# Tuning a nanobody against a Wadjet JetD protein

The target is a JetD domain-containing protein from the Wadjet defense system of Gammaproteobacteria, and the sequence here may be a single domain of it.

Target sequence: MLPFKRIRLTTSELAETSLPGSRLLVVENEQCVHLLPETLPDTLAVLGAGLDLQWLASAHLAGKQIAYWGDMDTWGLLMLARARHHQPAVEALLMDRELFDQHSLGSAVVEPAKAQELAPEGLMTDEADFYRYLLAQERGRLEQEYLPRRQVEQAISKWFGESVAPAHPERTA

The binder is a 113-residue nanobody, numbered sequentially rather than by an antibody scheme.

Starting nanobody: EVQLVESGGGVVQPGGSLRLSCVASRITSSSYNMAWYRQTPGNQRDWLATISEGSPPSYADSVKGRFTVSRDNAKNTVYLQMNSLRPEDTALYYCRDLKRKYWGQGTLVTVSS

A model of the two together, with the target as the first chain:
């Protein structure tokens, strides 16, 4: 366990260090630290990942449950695809069309520059459809920090995922 | 509601083979993006393999060349073929729906002589 709640590391240090916990949450924007739950059981959050995601290929990450959370825009989805190129275990978190549409009228802005015309390789079908949808939007950027804290907490809890499919009721009336 | 049901676990000798199945019920045209994990007592769940649309299957180094993931879309089923099994493969094996974030209940594989 690290001696501090927050520590600044280079991507080289990340690649060479055995990180604690069974779960890794990669957050694109460092400013989103205030949206994270105060405690993340058995989870390390890495914020401010930037464009250098090659450290995700490190053997020290073997077996971990890994999620990526970035802005809902074409660049964020490109970085999700890049993360999966380095680490196939990566799941998307808080990056889907239904969530975008819930907040787009109030909080979406113009994406200053689109990433690329074609949906990146490595996206799942629904994510590639979302990429194409964002390309078509005048206001195709929803920044992570505009999501409500409760919604972020609920998504992280669901990602932890102790639940199985709901059991059938077995009690008699 | 979605239900994931793993099956095909059992007791097998070292060097043996098993085929696990994961059936998703109540899914019509949803994503078939699924992953396999396993968990040993006192340890966390370990990622083993992912099968998705648009990419070749991916595997953890610990199982490459021994395990194969495949899919039968008509049956809404994902398979994990496990060959050359070792005692350290003894675990509870789970499938996971990557879009909906569901886990199955698991199927037990025991590799012992």
């Amino acid at each position: 366990m690290l001696p501090f709640k927050r520590i600044r590391l280079t991507t080289s240090e990340l690649a060479e260090t055995s990180l604690p916990g069974s779960r890794l949450l990669v957050v694109e924007n460092e400013q989103c630290v205030h949206l994270l739950p105060e405690t993340l059981p058995d989870t390390l959050a890495v914020l401010g990942a930037g464009l250098d995601l090659q450290w995700l290929a490190s053997a020290h990450l073997a077996g971990k449950q890994i999620a990526y959370w970035g802005d809902m825009d074409t660049w964020g989805l490109l970085m999700l695809a890049r993360a999966r190129h380095h680490q196939p275990a990566v799941e998307a978190l808080l990056m889907d069309r239904e969530l975008f549409d819930q907040h787009s009228l109030g909080s979406a802005v113009v994406e200053p520059a689109k990433a690329q015309e074609l949906a990146p390789e490595g996206l799942m079908t629904d994510e590639a459809d979302f990429y194409r949808y964002l390309l078509a939007q005048e206001r195709g950027r929803l920044e992570q920090e505009y999501l409500p804290r409760r919604q972020v907490e609920q998504a992280i809890s669901k990602w932890f995922g102790e639940s199985v499919a709901p059991a059938h009721p077995e009690r008699t009336a | 509601e979605v239900q994931l049901v793993e099956s095909g676990g059992g007791v097998v000798q070292p060097g043996g083979s098993l085929r696990l199945s994961c059936v998703a019920s109540r899914i019509t045209s949803s994503s078939y993006n699924m992953a396999w994990y396993r968990q040993t007592p006192g340890n966390q769940r370990d990622w083993l393999a992912t099968i998705s649309e648009g990419s070749p299957p991916s595997y953890a180094d610990s199982v490459k060349g021994r395990f194969t993931v495949s899919r039968d879309n008509a049956k809404n089923t994902v398979y994990l073929q496990m060959n050359s099994l070792r005692p350290e493969d003894t675990a509870l094996y789970y499938c996971r729906d990557l879009k909906r974030k569901y886990w199955g209940q698991g199927t037990l594989v025991t590799v012992s002589s």

The site includes the target's P88–A89 loop, the adjoining strand at E91, M124 and the helical residues T125 and D126, and K158 in another helix. The nanobody meets it with all three CDR loops and some framework. Every structure and outcome here is computed, not measured.

Each design makes one change to the baseline, the best design so far.

## 1. N33F

In the nanobody's CDR1, N33 rests against the target's M124. What happens when this small polar residue becomes phenylalanine?

Prediction: The change is computed to be strongly favorable, and N33F joins the baseline. F33 keeps M124 and adds the target's R84 and A89, probably because a ring can cover nonpolar surface that asparagine cannot. The pose also shifts, bringing the binder's L98 off M124 and onto A89, and its K101 onto W159.

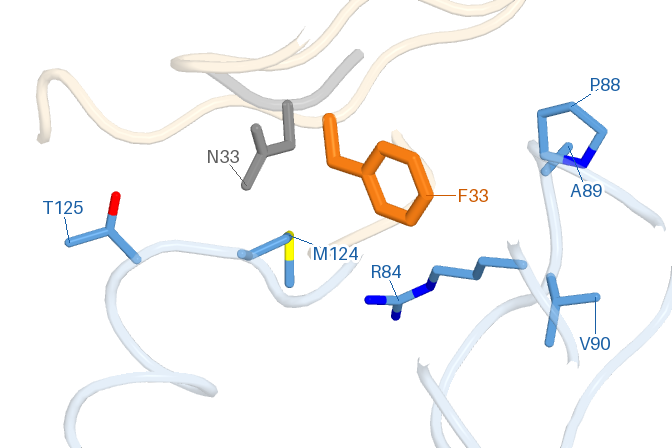
N33F near the target's R84, A89 and M124, with the old side chain gray, the new one orange and target residues blue. In every panel, a dashed line is a polar contact in that particular model; the text follows the consensus of the predictions, so the two can differ.

## 2. L98V

The binder's L98, in CDR3, lies against the target's A89 and E91. How does the shorter valine compare?

Prediction: It comes out far behind in the prediction, with no reliable binding pose. Valine is still hydrophobic, but it may lack the reach to fill leucine's place.

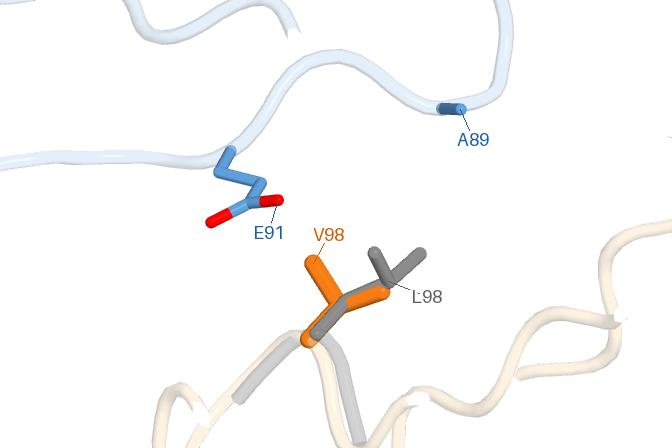
L98V beside the target's A89 and E91.

## 3. Y102M

Y102, also in the binder's CDR3, has no consistent contact with the target. What does a flexible methionine do here?

Prediction: The change is predicted to be neutral, and the baseline keeps tyrosine. Methionine finds no lasting partner either, which likely explains the indifference.

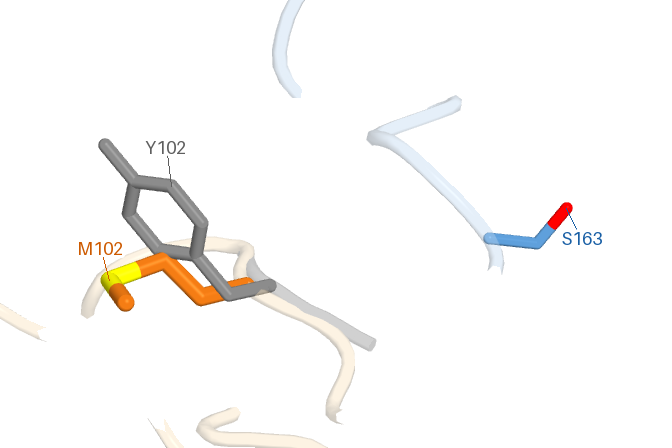
Y102M with the target's S163.

## 4. L98Y

What if the binder's L98, against the target's A89 and E91, becomes a large aromatic tyrosine?

Prediction: This is predicted to weaken binding severely, and the nanobody no longer settles convincingly on the target. With valine also faring poorly, the spot may accept only a narrow range of shapes.

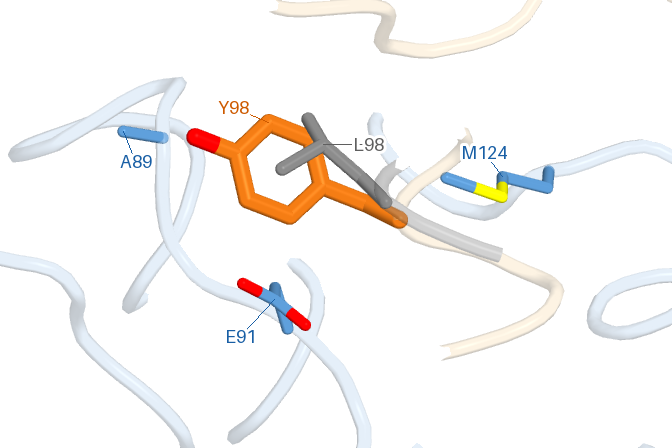
L98Y near the target's A89, E91 and M124.

## 5. F33W

The binder's F33 touches the target's R84, A89 and M124. How does tryptophan's double ring compare?

Prediction: It is computed to be unfavorable, so phenylalanine stays. W33 holds the same partners and adds V90 and E91, while the binder's K99 loses touch with M124. The larger ring may crowd its neighbors, and touching more residues need not mean fitting better.

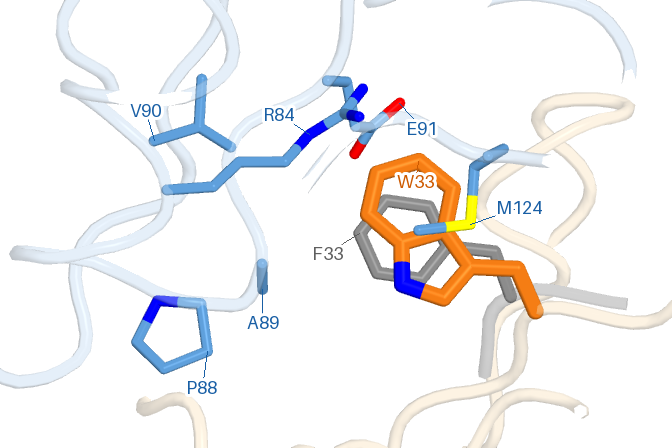
F33W among the target's R84, A89, V90, E91 and M124.

## 6. R96H

The binder's R96, in CDR3, forms a salt bridge with the target's E91 and a hydrogen bond to the backbone of W159. What follows if it becomes histidine?

Prediction: The change is predicted to be strongly deleterious. H96 hydrogen-bonds to E91, but the salt bridge and the W159 bond are gone and the pose moves. Shorter and mostly uncharged, histidine seems a poor stand-in for arginine.

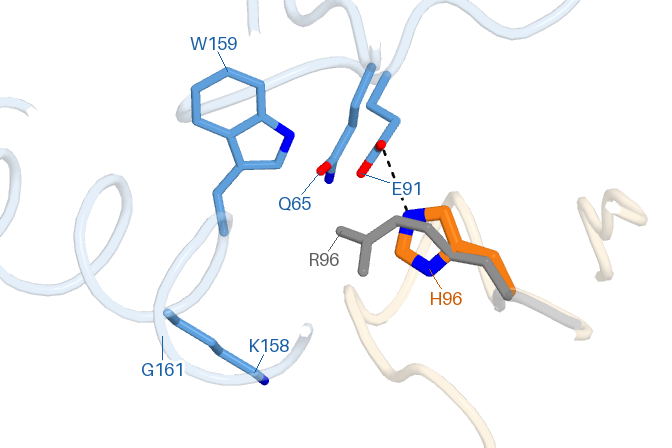
R96H near the target's Q65, E91 and W159.

## 7. R96L

What about hydrophobic leucine in place of the binder's R96, the partner of the target's E91 and W159?

Prediction: This design falls far behind in the prediction and yields no trustworthy pose. Leucine offers neither a charge nor a side-chain hydrogen bond. Both replacements suggest that E91 wants a long, positive partner at this position.

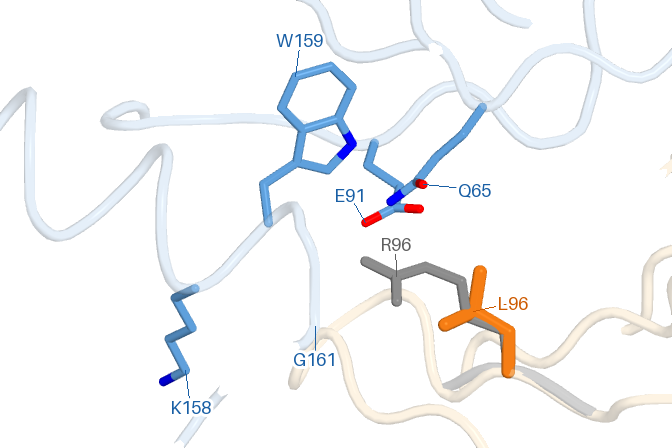
R96L laid onto the baseline's pose, near the target's Q65, E91 and W159.

## 8. L98F

Phenylalanine is tyrosine without the hydroxyl. How does it fare in place of the binder's L98, against the target's A89 and E91?

Prediction: It is computed to be highly unfavorable. F98 touches the same residues, and the binder's Q44 even gains a hydrogen bond to the backbone of the target's S22. The contacts do not explain the drop, though a flat ring may fit less comfortably than leucine.

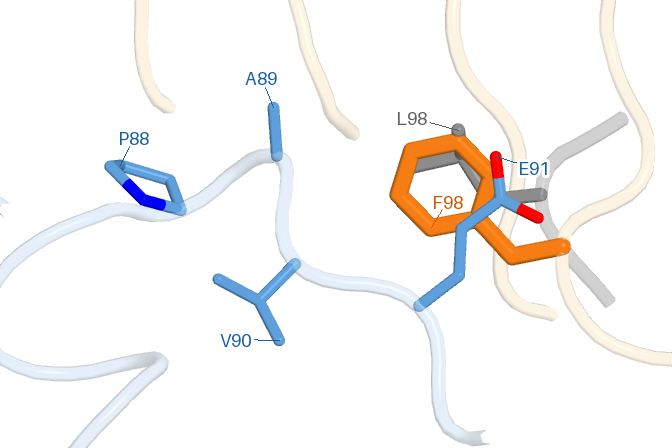
L98F beside the target's P88, A89, V90 and E91.

## 9. S55M

S55, in the binder's CDR2, makes no regular contact with the target. What does the longer methionine do?

Prediction: The change is predicted to strengthen binding, and S55M joins N33F in the baseline. M55 reaches the target's R84, G122, L123 and M124, apparently extending the patch that F33 covers. As the pose shifts, the binder's S31 gains a hydrogen bond to D126 and its E53 gains backbone hydrogen bonds with T125, which may contribute too.

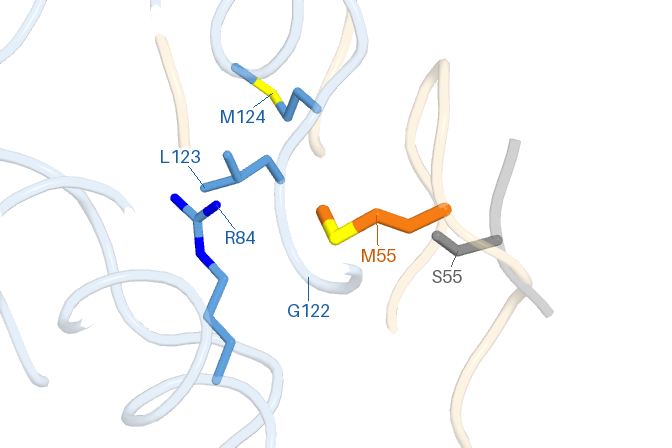
S55M near the target's R84, G122, L123 and M124.

## 10. L98E

The binder's L98 still sits on the target's A89 and E91. What happens with a negatively charged glutamate there?

Prediction: Binding is predicted to weaken sharply, and no dependable pose emerges. Besides losing leucine's shape, the change would put an acid next to E91, where the like charges probably repel.

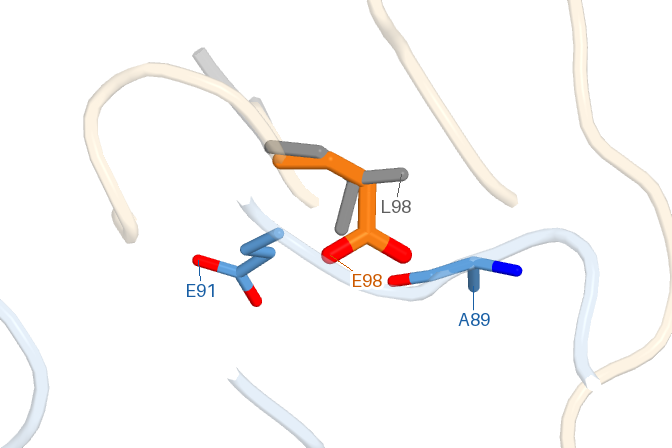
L98E laid onto the baseline's pose, beside the target's A89 and E91.

## 11. Y32N

Y32, in the binder's CDR1, only grazes the target's M124. What is the effect of a smaller asparagine?

Prediction: It is computed to be unfavorable. N32 has no stable target contact. The binder's E53 trades its backbone bonds with T125 for a different hydrogen bond, and M55 loses the target's L123. Tyrosine may help by holding the neighboring loops in position.

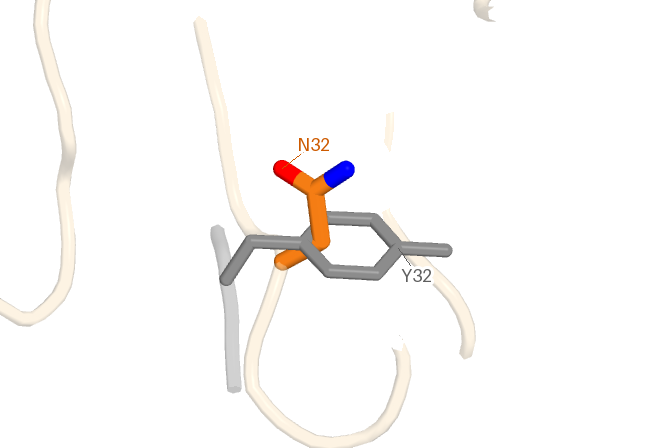
Y32N, with no target residue close enough to be drawn.

## 12. F33M

In the current baseline, the binder's F33 lies on the target's R84 and M124. How does methionine, hydrophobic but flexible, compare?

Prediction: It comes out behind in the prediction. M33 keeps both partners, but the binder's M55 loses R84 and its E53 loses a backbone hydrogen bond to T125. A rigid ring of moderate size seems to suit this patch best, since asparagine, tryptophan and methionine all trail phenylalanine.

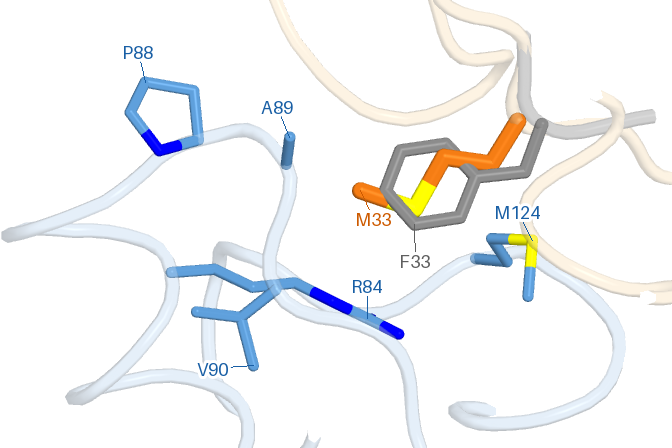
F33M near the target's R84, A89 and M124.

## 13. E53I

The binder's E53, in CDR2, leans on the target's T125 and hydrogen-bonds to it through the backbone. What does isoleucine do here?

Prediction: The change is predicted to be severely deleterious. I53 hardly reaches T125, the pose shifts, and the binder's S31 loses its bond to the target's D126. Backbone bonds can still depend on the side chain: isoleucine branches close to the main chain and may disfavor the loop shape they need.

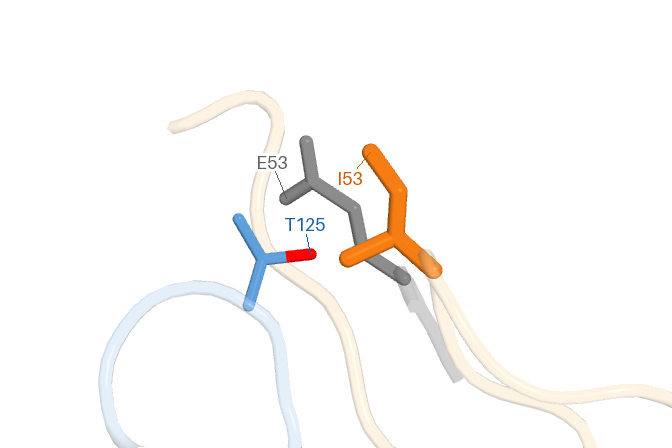
E53I beside the target's T125.

## 14. L98I

Isoleucine has the same atoms as leucine, differently branched. How does it fare in place of the binder's L98, on the target's A89 and E91?

Prediction: It is computed to be strongly unfavorable. I98 keeps A89 but misses E91, and the binder's S31 and E53 lose hydrogen bonds to the target's D126 and T125. Size and hydrophobicity are nearly unchanged, so shape is the likely cause.

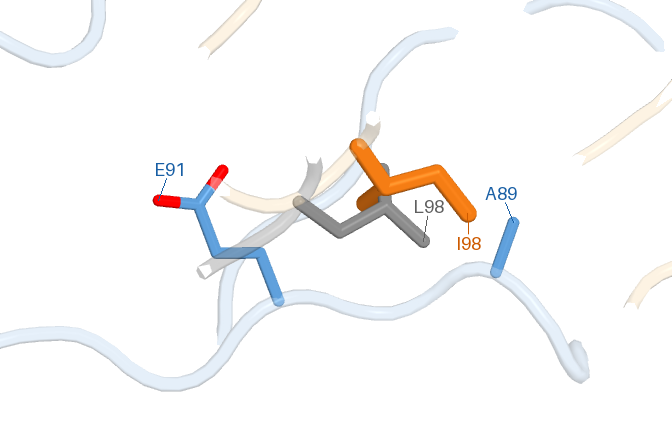
L98I beside the target's A89 and E91.

## 15. L98F

The binder's L98 still touches the target's A89 and E91, but the baseline has gained M55 since design 8. How does phenylalanine fare in this setting?

Prediction: It again lands far behind in the prediction. F98 retains both partners, yet the pose moves, and the binder's M55, K101 and Y102 lose their packing on the target's R84, E91 and K158, respectively. The ring may fit only by displacing the rest of the interface.

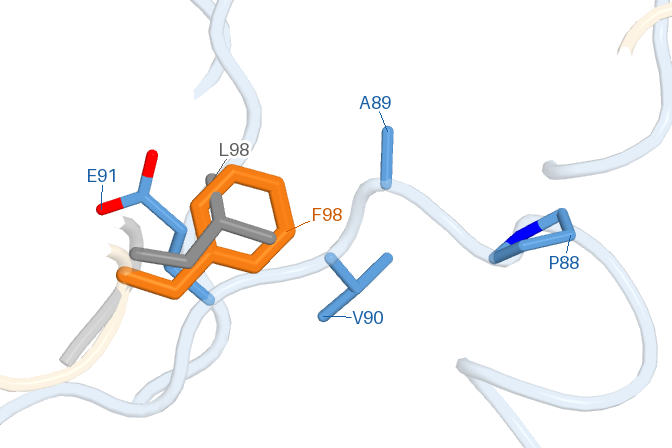
L98F in the M55 background, beside the target's P88, A89, V90 and E91.

## 16. R100Q

R100, in the binder's CDR3, just brushes the target's K158. What happens when neutral glutamine replaces this positive charge?

Prediction: The change is predicted to weaken binding. Q100 is just as loosely in touch with K158, while the binder's S31 and E53 lose their hydrogen bonds to the target's D126 and T125. The local contacts do not account for this, so the effect may be indirect.

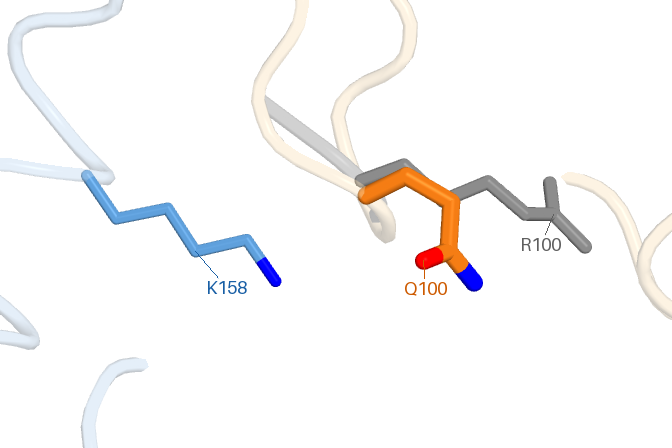
R100Q near the target's K158.

## 17. K101F

The binder's K101, in CDR3, forms a salt bridge with the target's E91, hydrogen-bonds to the backbone of A92 and lies against K158 and W159. What does phenylalanine do in its place?

Prediction: It is predicted to be beneficial, and K101F joins the baseline. F101 gives up the polar bonds but nestles against E91, L93, K158 and W159, and the binder's R45 gains a hydrogen bond to the backbone of the target's G63. L93, W159 and the carbon chain of K158 probably make a nonpolar surface that suits a ring, while the binder's R96 still pairs with E91.

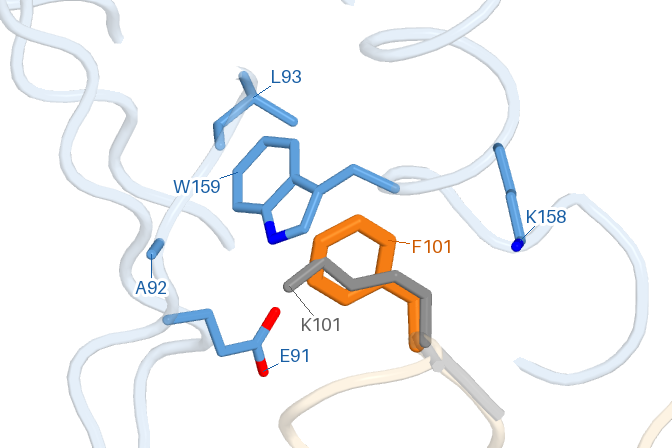
K101F among the target's E91, A92, L93, K158 and W159.

## 18. F101L

The binder's F101 touches the target's E91, L93, K158 and W159. How does leucine, smaller but also hydrophobic, compare?

Prediction: It is computed to be unfavorable, so phenylalanine stays. L101 keeps E91 and W159 but loses L93 and K158, suggesting that it takes the breadth of a ring to span this surface.

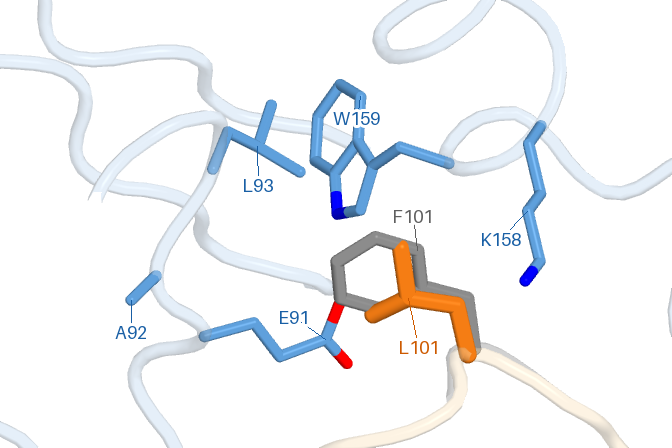
F101L among the target's E91, A92, L93, K158 and W159.

## What this target wants

The best design overall is design 17, which carries N33F, S55M and K101F. It comes out far ahead of the starting nanobody in the prediction, and its interface is modelled with confidence.

Final nanobody: EVQLVESGGGVVQPGGSLRLSCVASRITSSSYFMAWYRQTPGNQRDWLATISEGMPPSYADSVKGRFTVSRDNAKNTVYLQMNSLRPEDTALYYCRDLKRFYWGQGTLVTVSS

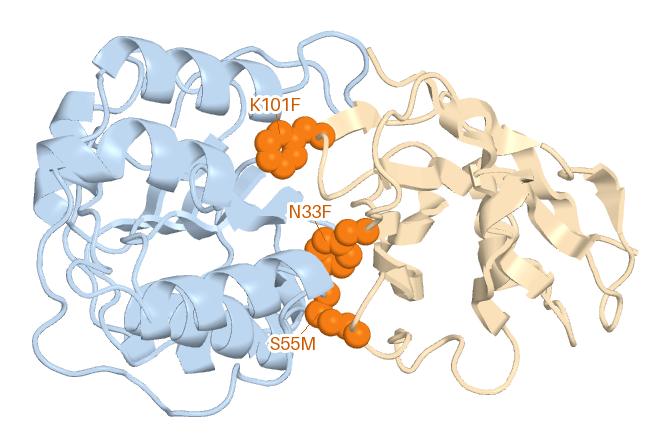
The whole final complex, with the target pale blue, the binder pale orange and the side chains that differ from the start as orange spheres.

The predictions favor hydrophobic cover on two patches of the target. Around R84 and M124, that means phenylalanine at binder position 33 and a long methionine at 55. Around L93, K158 and W159, it means phenylalanine at 101, even at the cost of a salt bridge.

Between the patches, they favor arginine at binder position 96, paired with the target's E91, and leucine at 98, fitted against A89 and E91. At the target's T125 and D126, the favored design keeps hydrogen bonds from the binder's E53 and S31 and a salt bridge from K99, though of these only E53 was varied. The binder's W47, T50 and S58, also untested, rest on the target's P88.

Above all, the predictions argue against removing the charge at 96, putting isoleucine at 53, or making 98 smaller, aromatic, acidic or differently branched. They also disfavor tryptophan or methionine at 33 and leucine at 101. Even the binder's Y32 and R100, which scarcely meet the target, appear worth keeping.